# Reading a minibinder interface, one substitution at a time

The starting design is an 80-residue minibinder that rests its second and third helices against a Roadblock/LAMTOR2 domain-containing protein from unclassified Chloroflexota.

Target sequence: MALETTPVSIGITPELGSTEPWGILMEMGRLGGVATLVAFATGDASLYFSTGGGVIGGVTHENVVRAARHFVSTAQGYTDRMETVTTTPLPDPGKVRFYLLMPQGILAAKADEEALGKRRHELSPLFYAGQEVITELRLISEQRSRPN

Starting binder: NELIALIKELLEEIKDGSLSSAEMMDKFTAIRSEYKEEIKEYEEKNKDKEEKEEIEDLFFDVMRELNRFLIDEELDEPSQ

Computed backbone of the complex, before any changes:
């Protein structure tokens, strides 16, 4: 399922004239579906799967908040490498799509996941900032599942 | 370098599918703790940048592979 409505539907009211991003999506395409990482400038983050389920962060998890804010802040440095869009299609298998939520609209970039992962893409630092958020989300998920 | 060996071993174990999710995260957490200590030492002592970059590359590789394993399991049925 596409998450096209998430950025505009969460009711964030940007300051007039602000150019700071308020959130970012990183969607990773697979043959079986799409994983969508969402992070907001508030530090809230979640990872969703098109097959159902996900990992919910929350602003009480300091490591998640720090990683999520870093992810959004990092994206601000890449706006000149992105294009304004009005639709947010899902990525094809092996592709990554970034959607940067700006007060004025949505900026987008697309890249091959293998190139991003090998650090041979100009967006590789942004990709790994997103990977850190996923790692922190996974860590709190593992902690929740442990009895001690 | 011991840390390099640990990272490469975990990468192979992820590929083999021989570890549970909990085992993978336990090993990753130990590696990340050592990684943070070693990177801090390299920065404080201005040590060989090439060695630092190799460790960083390997650390990010294993982090990415762990996350890819999670995503692939949630989106795909196991191929084997």
């Amino acid at each position: 399922m596409a998450l096209e409505t998430t950025p505009v539907s969460i009711g964030i009211t940007p300051e007039l004239g602000s150019t700071e991003p308020w959130g970012i999506l990183m969607e990773m395409g697979r043959l079986g579906g799409v994983a969508t990482l969402v992070a907001f400038a508030t530090g809230d983050a979640s990872l969703y799967f098109s097959t159902g389920g996900g990992v919910i962060g929350g602003v009480t998890h300091e490591n998640v908040v720090r990683a999520a804010r870093h992810f959004v802040s990092t994206a601000q440095g890449y706006t000149d490498r992105m294009e304004t869009v009005t639709t947010t299609p899902l990525p094809d298998p092996g592709k990554v799509r970034f959607y940067l939520l700006m007060p004025q609209g949505i900026l987008a970039a697309k890249a091959d996941e293998e190139a991003l992962g090998k650090r041979r893409h100009e967006l590789s630092p942004l990709f790994y900032a997103g990977q850190e958020v996923i790692t922190e989300l996974r860590l709190i998920s593992e902690q929740r599942s442990r009895p001690n | 370098n011991e840390l390099i060996a640990l990272i490469k071993e975990l990468l192979e174990e992820i590929k083999d599918g021989s570890l549970s999710s909990a085992e993978m995260m336990d090993k990753f957490t130990a590696i990340r703790s050592e990684y943070k200590e070693e990177i801090k030492e390299y920065e404080e002592k201005n040590k060989d940048k090439e060695e630092k970059e190799e460790i960083e590359d390997l650390f990010f590789d294993v982090m990415r592979e762990l996350n890819r394993f999670l995503i692939d399991e949630e989106l795909d049925e196991p191929s084997q």

The binder's second helix meets the target helix that carries Thr135, Glu136, Leu139 and Glu142. Its third helix runs past target Tyr128 and Gln131, then reaches a patch of strands around target Met28, Ala35 and Phe49. All structures and binding outcomes here come from computational prediction, and none is measured.

Each trial is compared with the current lead, which at first is the starting design.

## Trial 1: N67D

Q: Binder Asn67 hydrogen-bonds to target Gln131 and Thr135 and touches Ile134. What does its acidic counterpart do?

A: Predicted binding holds steady. Aspartate keeps the same neighbors and bonds to target Thr135, though no longer to Gln131. Its similar shape probably preserves the fit. The current lead keeps asparagine.

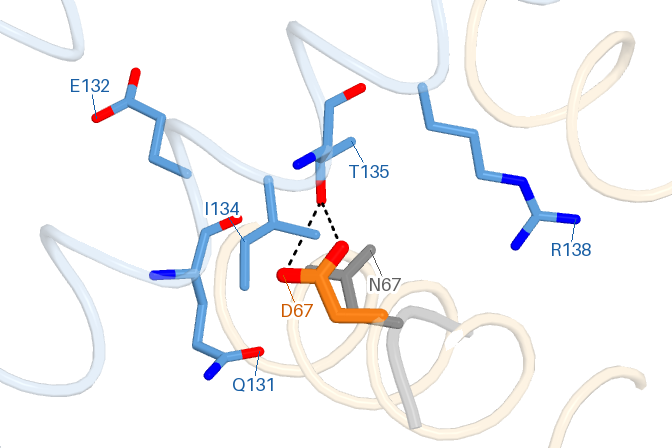
N67D beside target Gln131, Ile134 and Thr135, with the old side chain gray, the new one orange and target residues blue. The close-ups each come from a single predicted structure, whose polar contacts are dashed; the text follows the consensus of the predictions, so the two can differ.

## Trial 2: D26E

Q: Binder Asp26 forms a salt bridge with target Arg146. Does a longer acid matter?

A: The substitution is computed to be neutral and is not kept. Glutamate only grazes target Arg146, suggesting that the bridge contributes little.

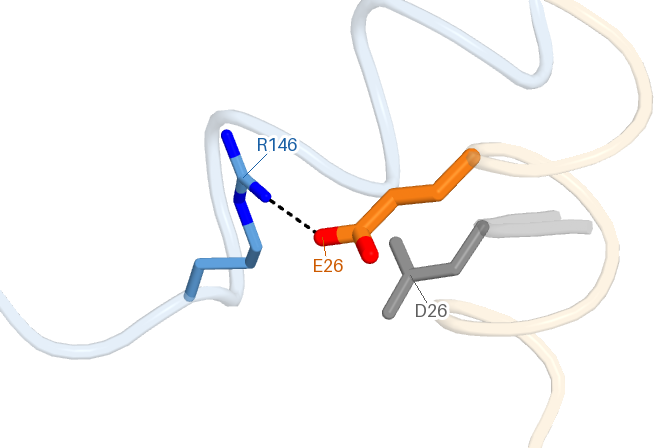
D26E with target Arg146.

## Trial 3: M25K

Q: Binder Met25 lies against target Arg138, Leu139 and Glu142. How does lysine fare?

A: It is predicted to diminish binding, so methionine stays. Of those target neighbors, lysine retains only Glu142, and binder Asp26 loses its salt bridge. A positive charge may sit poorly beside the target's arginine and nonpolar leucine.

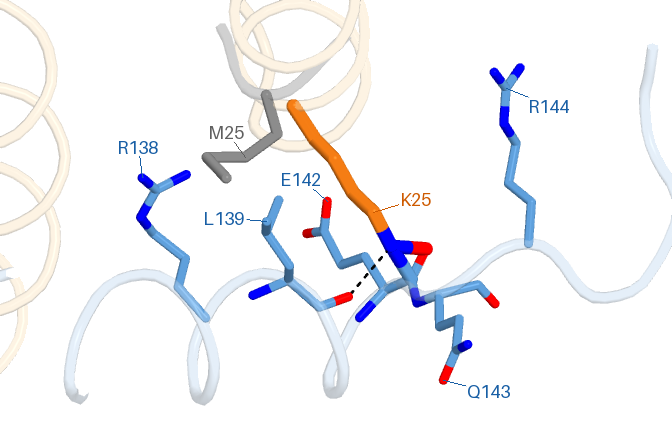
M25K with target Arg138, Leu139 and Glu142.

## Trial 4: M63A

Q: Binder Met63 touches target Tyr128, Gln131 and Glu132. What if it shrinks to alanine?

A: Little changes in predicted binding, and the current lead stands. Alanine just brushes target Thr135, while binder Phe60 picks up target Glu132. Methionine's bulk appears dispensable.

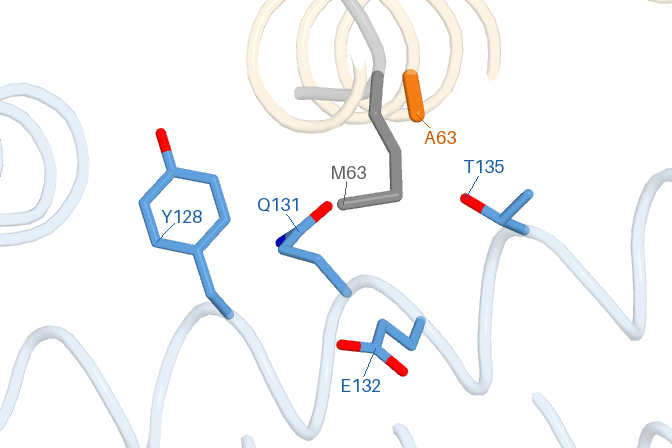
M63A with target Tyr128, Gln131, Glu132 and Thr135.

## Trial 5: E74P

Q: Binder Glu74 leans on target Phe49 and makes a backbone hydrogen bond to target Thr51. What happens with proline?

A: The result is a large predicted loss, and proline is dropped. It still touches target Phe49, but the hydrogen bond disappears and binder Leu75 loses target Arg30 and Gly33. Proline has a constrained backbone with no amide hydrogen, so it probably distorts this end of the helix.

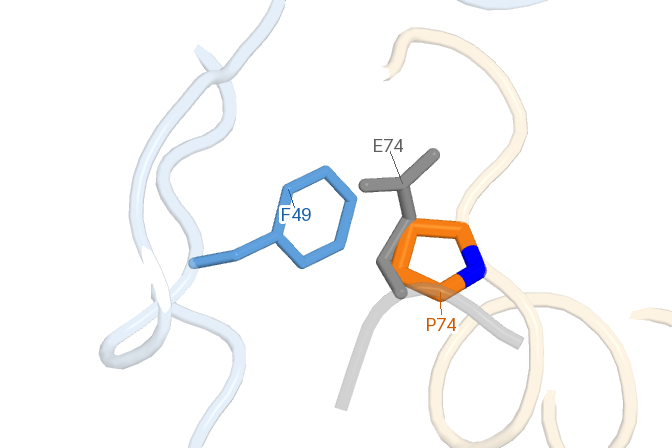
E74P with target Phe49.

## Trial 6: R32V

Q: Binder Arg32 makes a salt bridge with target Glu136. What does a small, nonpolar valine do?

A: Predicted binding stays about level, so arginine remains. Valine touches target Leu139, and binder Lys36 takes over the bridge to target Glu136, which may compensate.

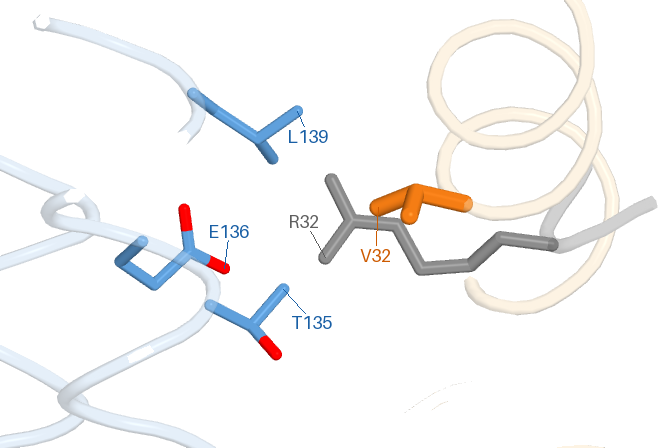
R32V with target Thr135, Glu136 and Leu139.

## Trial 7: M63K

Q: Binder Met63 sits against target Tyr128, Gln131 and Glu132. How does a positive charge fare here?

A: Lysine is computed to be unfavorable and is set aside. It forms a salt bridge with target Glu132 but gives up the other contacts. Since alanine sheds those harmlessly, the likelier cost is drawing a charged group partly out of water.

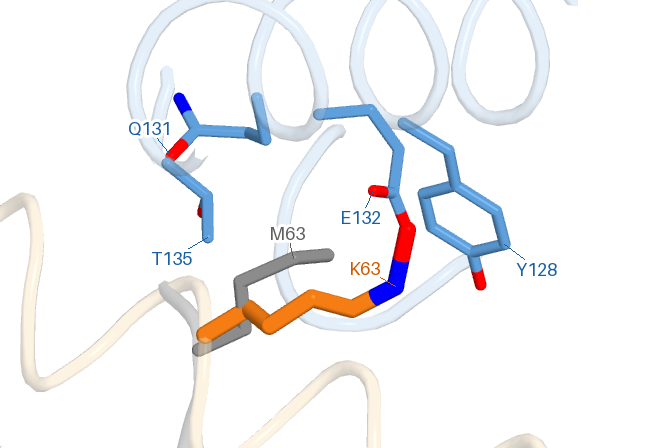
M63K with target Tyr128, Gln131, Glu132 and Thr135.

## Trial 8: D57Q

Q: Binder Asp57 pairs its charge with target Arg119. What if it becomes uncharged glutamine?

A: There is no clear predicted gain or loss, and aspartate stays. Glutamine rests against target Arg119 without a salt bridge, so this pairing also seems optional.

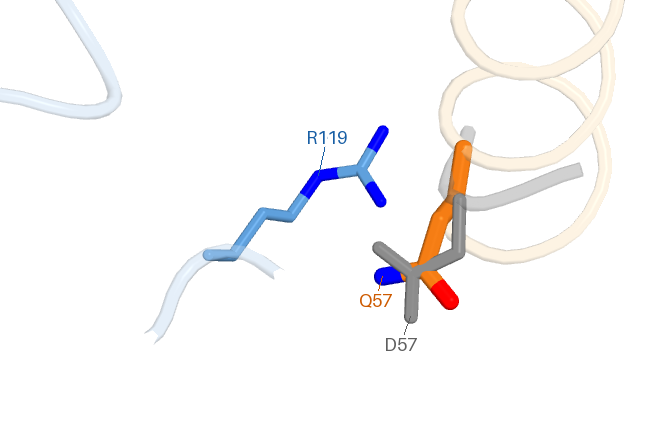
D57Q with target Arg119.

## Trial 9: E74L

Q: Binder Glu74 contacts target Phe49 and, through its backbone, target Thr51. How does leucine compare?

A: It is computed to make little difference and is not adopted. Both interactions survive. Taken with the proline trial, this suggests that backbone geometry matters more here than charge.

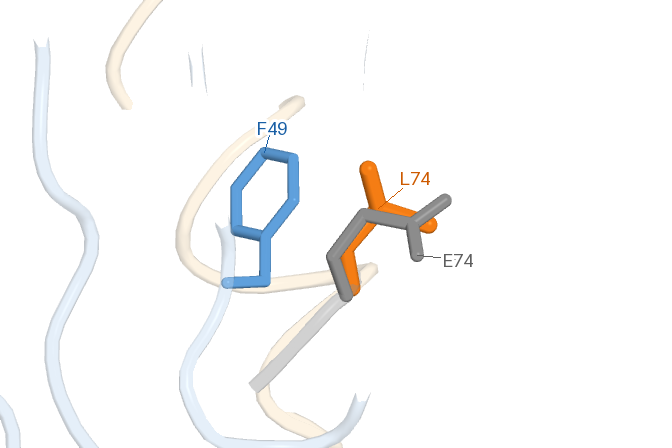
E74L with target Phe49.

## Trial 10: I71W

Q: Binder Ile71 nestles against target Met28, Arg30 and Ala35. What does tryptophan do on these strands?

A: It is predicted to diminish binding sharply, so isoleucine stays. Tryptophan keeps those neighbors and adds target Phe49, but binder Arg64 loses target Tyr128 and binder Leu75 loses target Val34. The large ring may wedge the helix out of position.

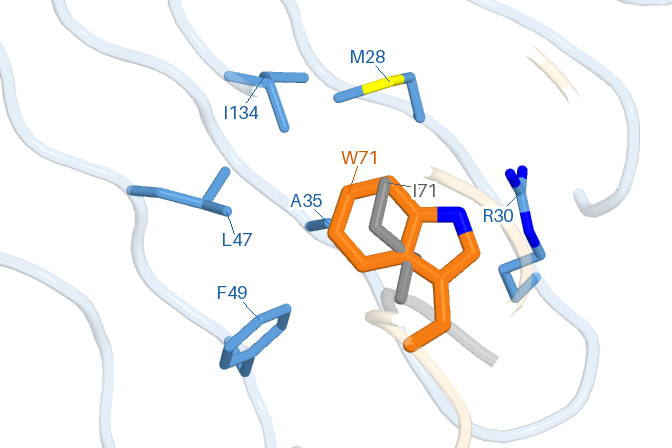
I71W with target Met28, Arg30, Ala35 and Phe49.

## Trial 11: R68Q

Q: Binder Arg68 only skims target Arg30. Does removing its positive charge matter?

A: Predicted binding is essentially unchanged, and the current lead stands. Glutamine makes faint contact with target Arg30 and Glu113, consistent with a peripheral position.

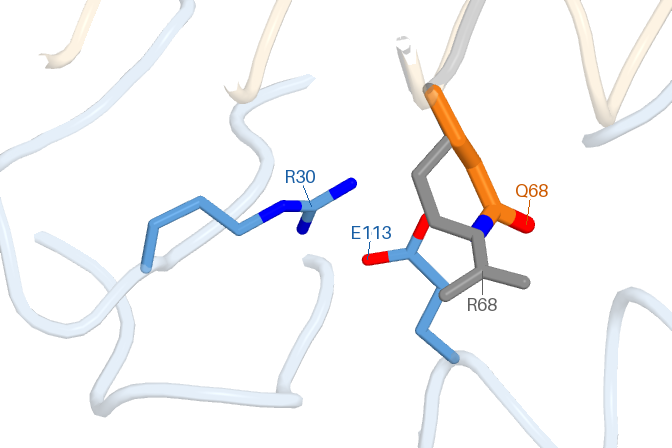
R68Q with target Arg30 and Glu113.

## Trial 12: D26S

Q: Binder Asp26 bridges to target Arg146. What happens with a short, neutral serine?

A: The computed effect is negligible, and serine is not kept. It has no lasting contact with the target, reinforcing the impression that this bridge is expendable.

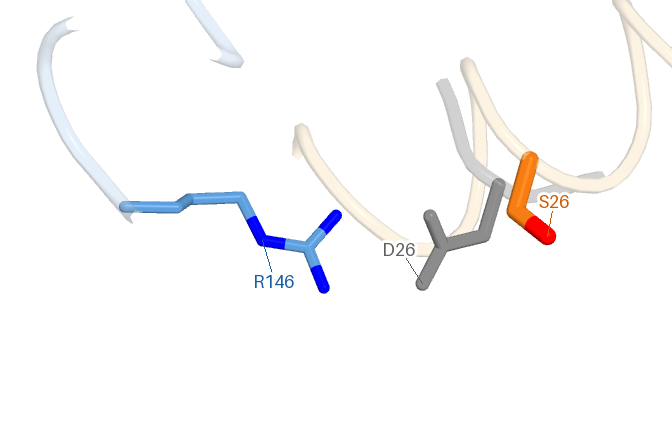
D26S with target Arg146.

## Trial 13: R64Y

Q: Binder Arg64 forms a salt bridge with target Glu114 and lies across target Gly117, Phe127 and Tyr128. How does tyrosine fare?

A: It is predicted to boost binding, and the R64Y design becomes the current lead. Tyrosine gives up the bridge but keeps the other contacts, adds target Gln131 and hydrogen-bonds to target Glu113. Its flat ring probably suits a surface of glycine and aromatic residues, while its hydroxyl finds a polar partner.

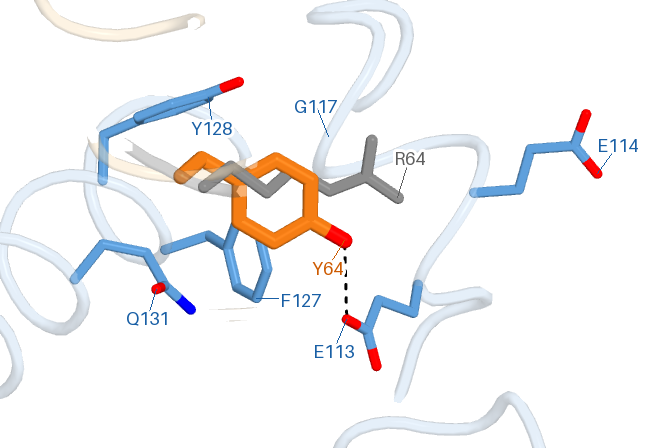
R64Y with target Glu113, Glu114, Gly117, Phe127, Tyr128 and Gln131.

## Trial 14: M63R

Q: In the current lead, binder Met63 touches target Gln131, Glu132 and Thr135. What does arginine do?

A: It brings a predicted loss and is discarded. Arginine touches target Glu132 and Thr135 without forming a salt bridge, and binder Phe60 loses target Glu132. As with lysine, a long, positive side chain seems hard to accommodate.

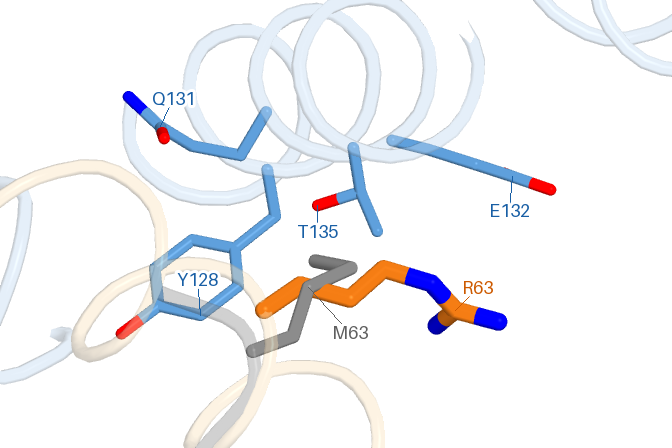
M63R with target Tyr128, Gln131, Glu132 and Thr135.

## Trial 15: M25Y

Q: Binder Met25 now rests on target Leu139. What if it becomes tyrosine?

A: The designs are about even in predicted binding, so methionine remains. The ring lies against target Arg138 and Glu142 instead. This position appears to accept uncharged bulk more readily than lysine's charge.

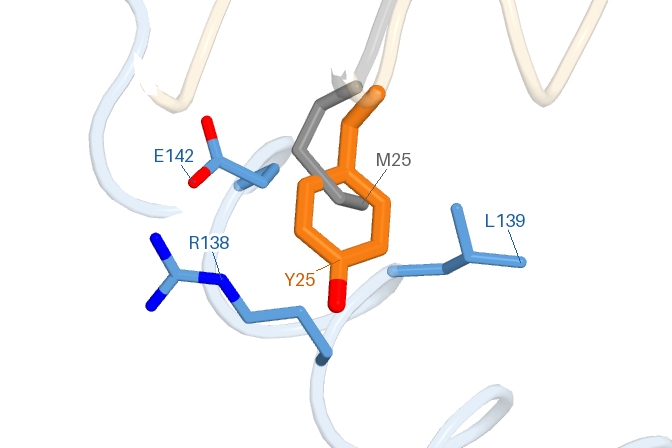
M25Y with target Arg138, Leu139 and Glu142.

## Trial 16: I71Y

Q: Binder Ile71 contacts target Met28 in the current lead. How does tyrosine compare?

A: The substitution is computed to be unfavorable and is dropped. Tyrosine reaches target Met28, Arg30 and Ile134 and hydrogen-bonds to Gln131, but binder Arg68 ends up near the like charge of target Arg30. As with tryptophan, a bulky ring may alter how the helix sits despite adding contacts.

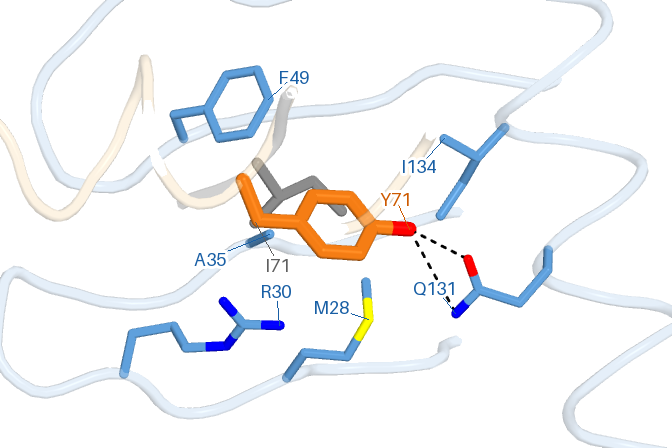
I71Y with target Met28, Arg30, Gln131 and Ile134.

## Trial 17: N67K

Q: Binder Asn67 still hydrogen-bonds to target Gln131 and Thr135, beside Ile134. What happens with lysine?

A: A large predicted loss follows, and asparagine stays. Lysine stretches to a salt bridge with target Glu113, abandoning the hydrogen bonds and approaching positive target Arg30. Given that aspartate is tolerated, the site probably needs a short polar group that can engage target Thr135.

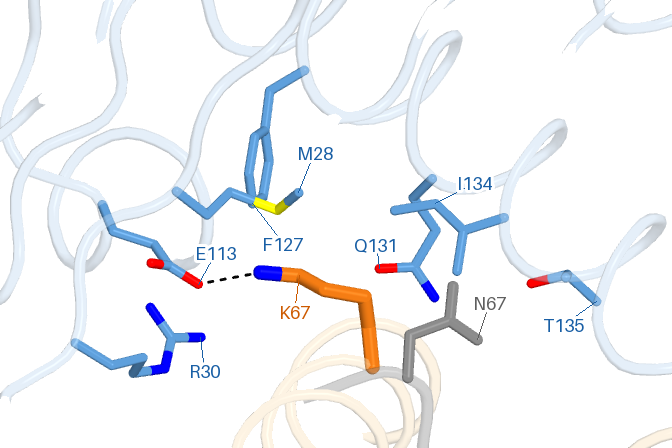
N67K with target Arg30, Glu113, Gln131, Ile134 and Thr135.

## Trial 18: L75A

Q: Binder Leu75 sits among target Arg30, Gly33, Val34, Ala35, Phe49 and Thr51. What does trimming it to alanine do?

A: Trimming is predicted to diminish binding, so leucine is retained. Alanine touches target Arg30 and makes a backbone-to-backbone hydrogen bond with target Gly33. That apparently cannot replace leucine's nonpolar coverage of the patch.

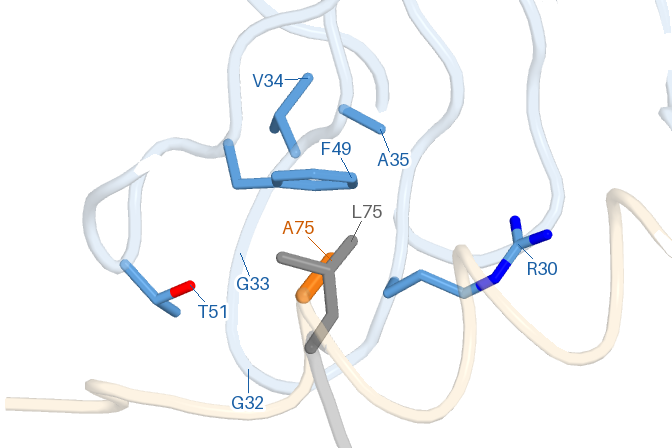
L75A with target Arg30, Gly33, Val34, Ala35, Phe49 and Thr51.

## Trial 19: R32H

Q: Binder Arg32 bridges to target Glu136 and now also touches target Leu139. How does histidine fare?

A: It is computed to be favorable and joins R64Y in the current lead. Histidine hydrogen-bonds to target Glu136 while resting on Leu139. A compact polar ring may serve both neighbors better than flexible arginine or nonpolar valine, although valine is tried only in the starting design. Distant binder Glu77 also gains contact with target Arg30 and Leu31, so the cause may not be purely local.

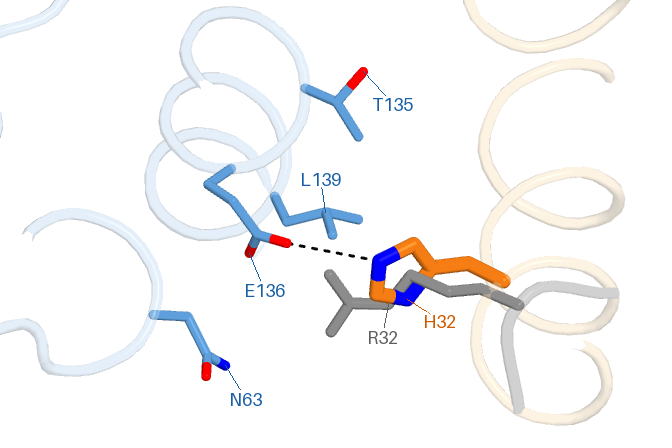
R32H with target Thr135, Glu136 and Leu139.

## The design with R64Y and R32H

The best design overall carries R64Y and R32H, which together give a large predicted gain in binding over the start.

Final binder: NELIALIKELLEEIKDGSLSSAEMMDKFTAIHSEYKEEIKEYEEKNKDKEEKEEIEDLFFDVMYELNRFLIDEELDEPSQ

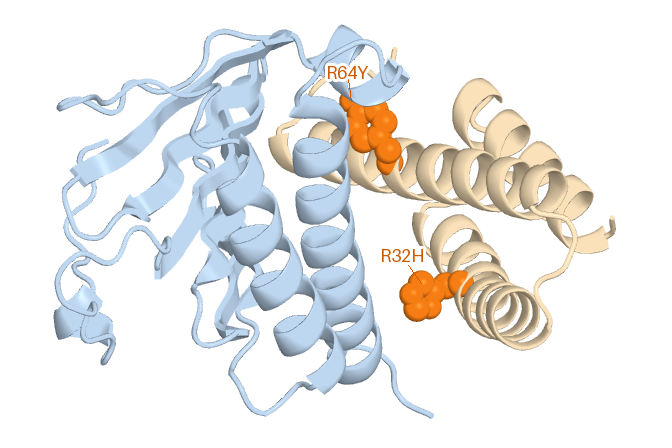
The final complex, with the target pale blue, the binder pale orange and binder His32 and Tyr64 as orange spheres.

## What this target wants from a binder

The predictions favor an interface carried mainly by the binder's third helix. They prefer tyrosine at position 64, against target Gly117, Phe127 and Tyr128, and a short hydrogen-bonding residue at 67, beside target Thr135. Over the target's strands, they favor medium-sized aliphatic side chains, namely binder Ile71 and Leu75. On the second helix, they favor histidine at 32, next to target Glu136 and Leu139.

Binder positions 26, 57 and 68 tolerate the substitutions tried, as does 74 when leucine leaves its backbone undisturbed. The predictions argue against positive charge at binder positions 25, 63 and 67, large aromatics at 71, proline at 74 and alanine at 75. On this surface, they appear to favor a side chain of suitable size and shape over an extra salt bridge.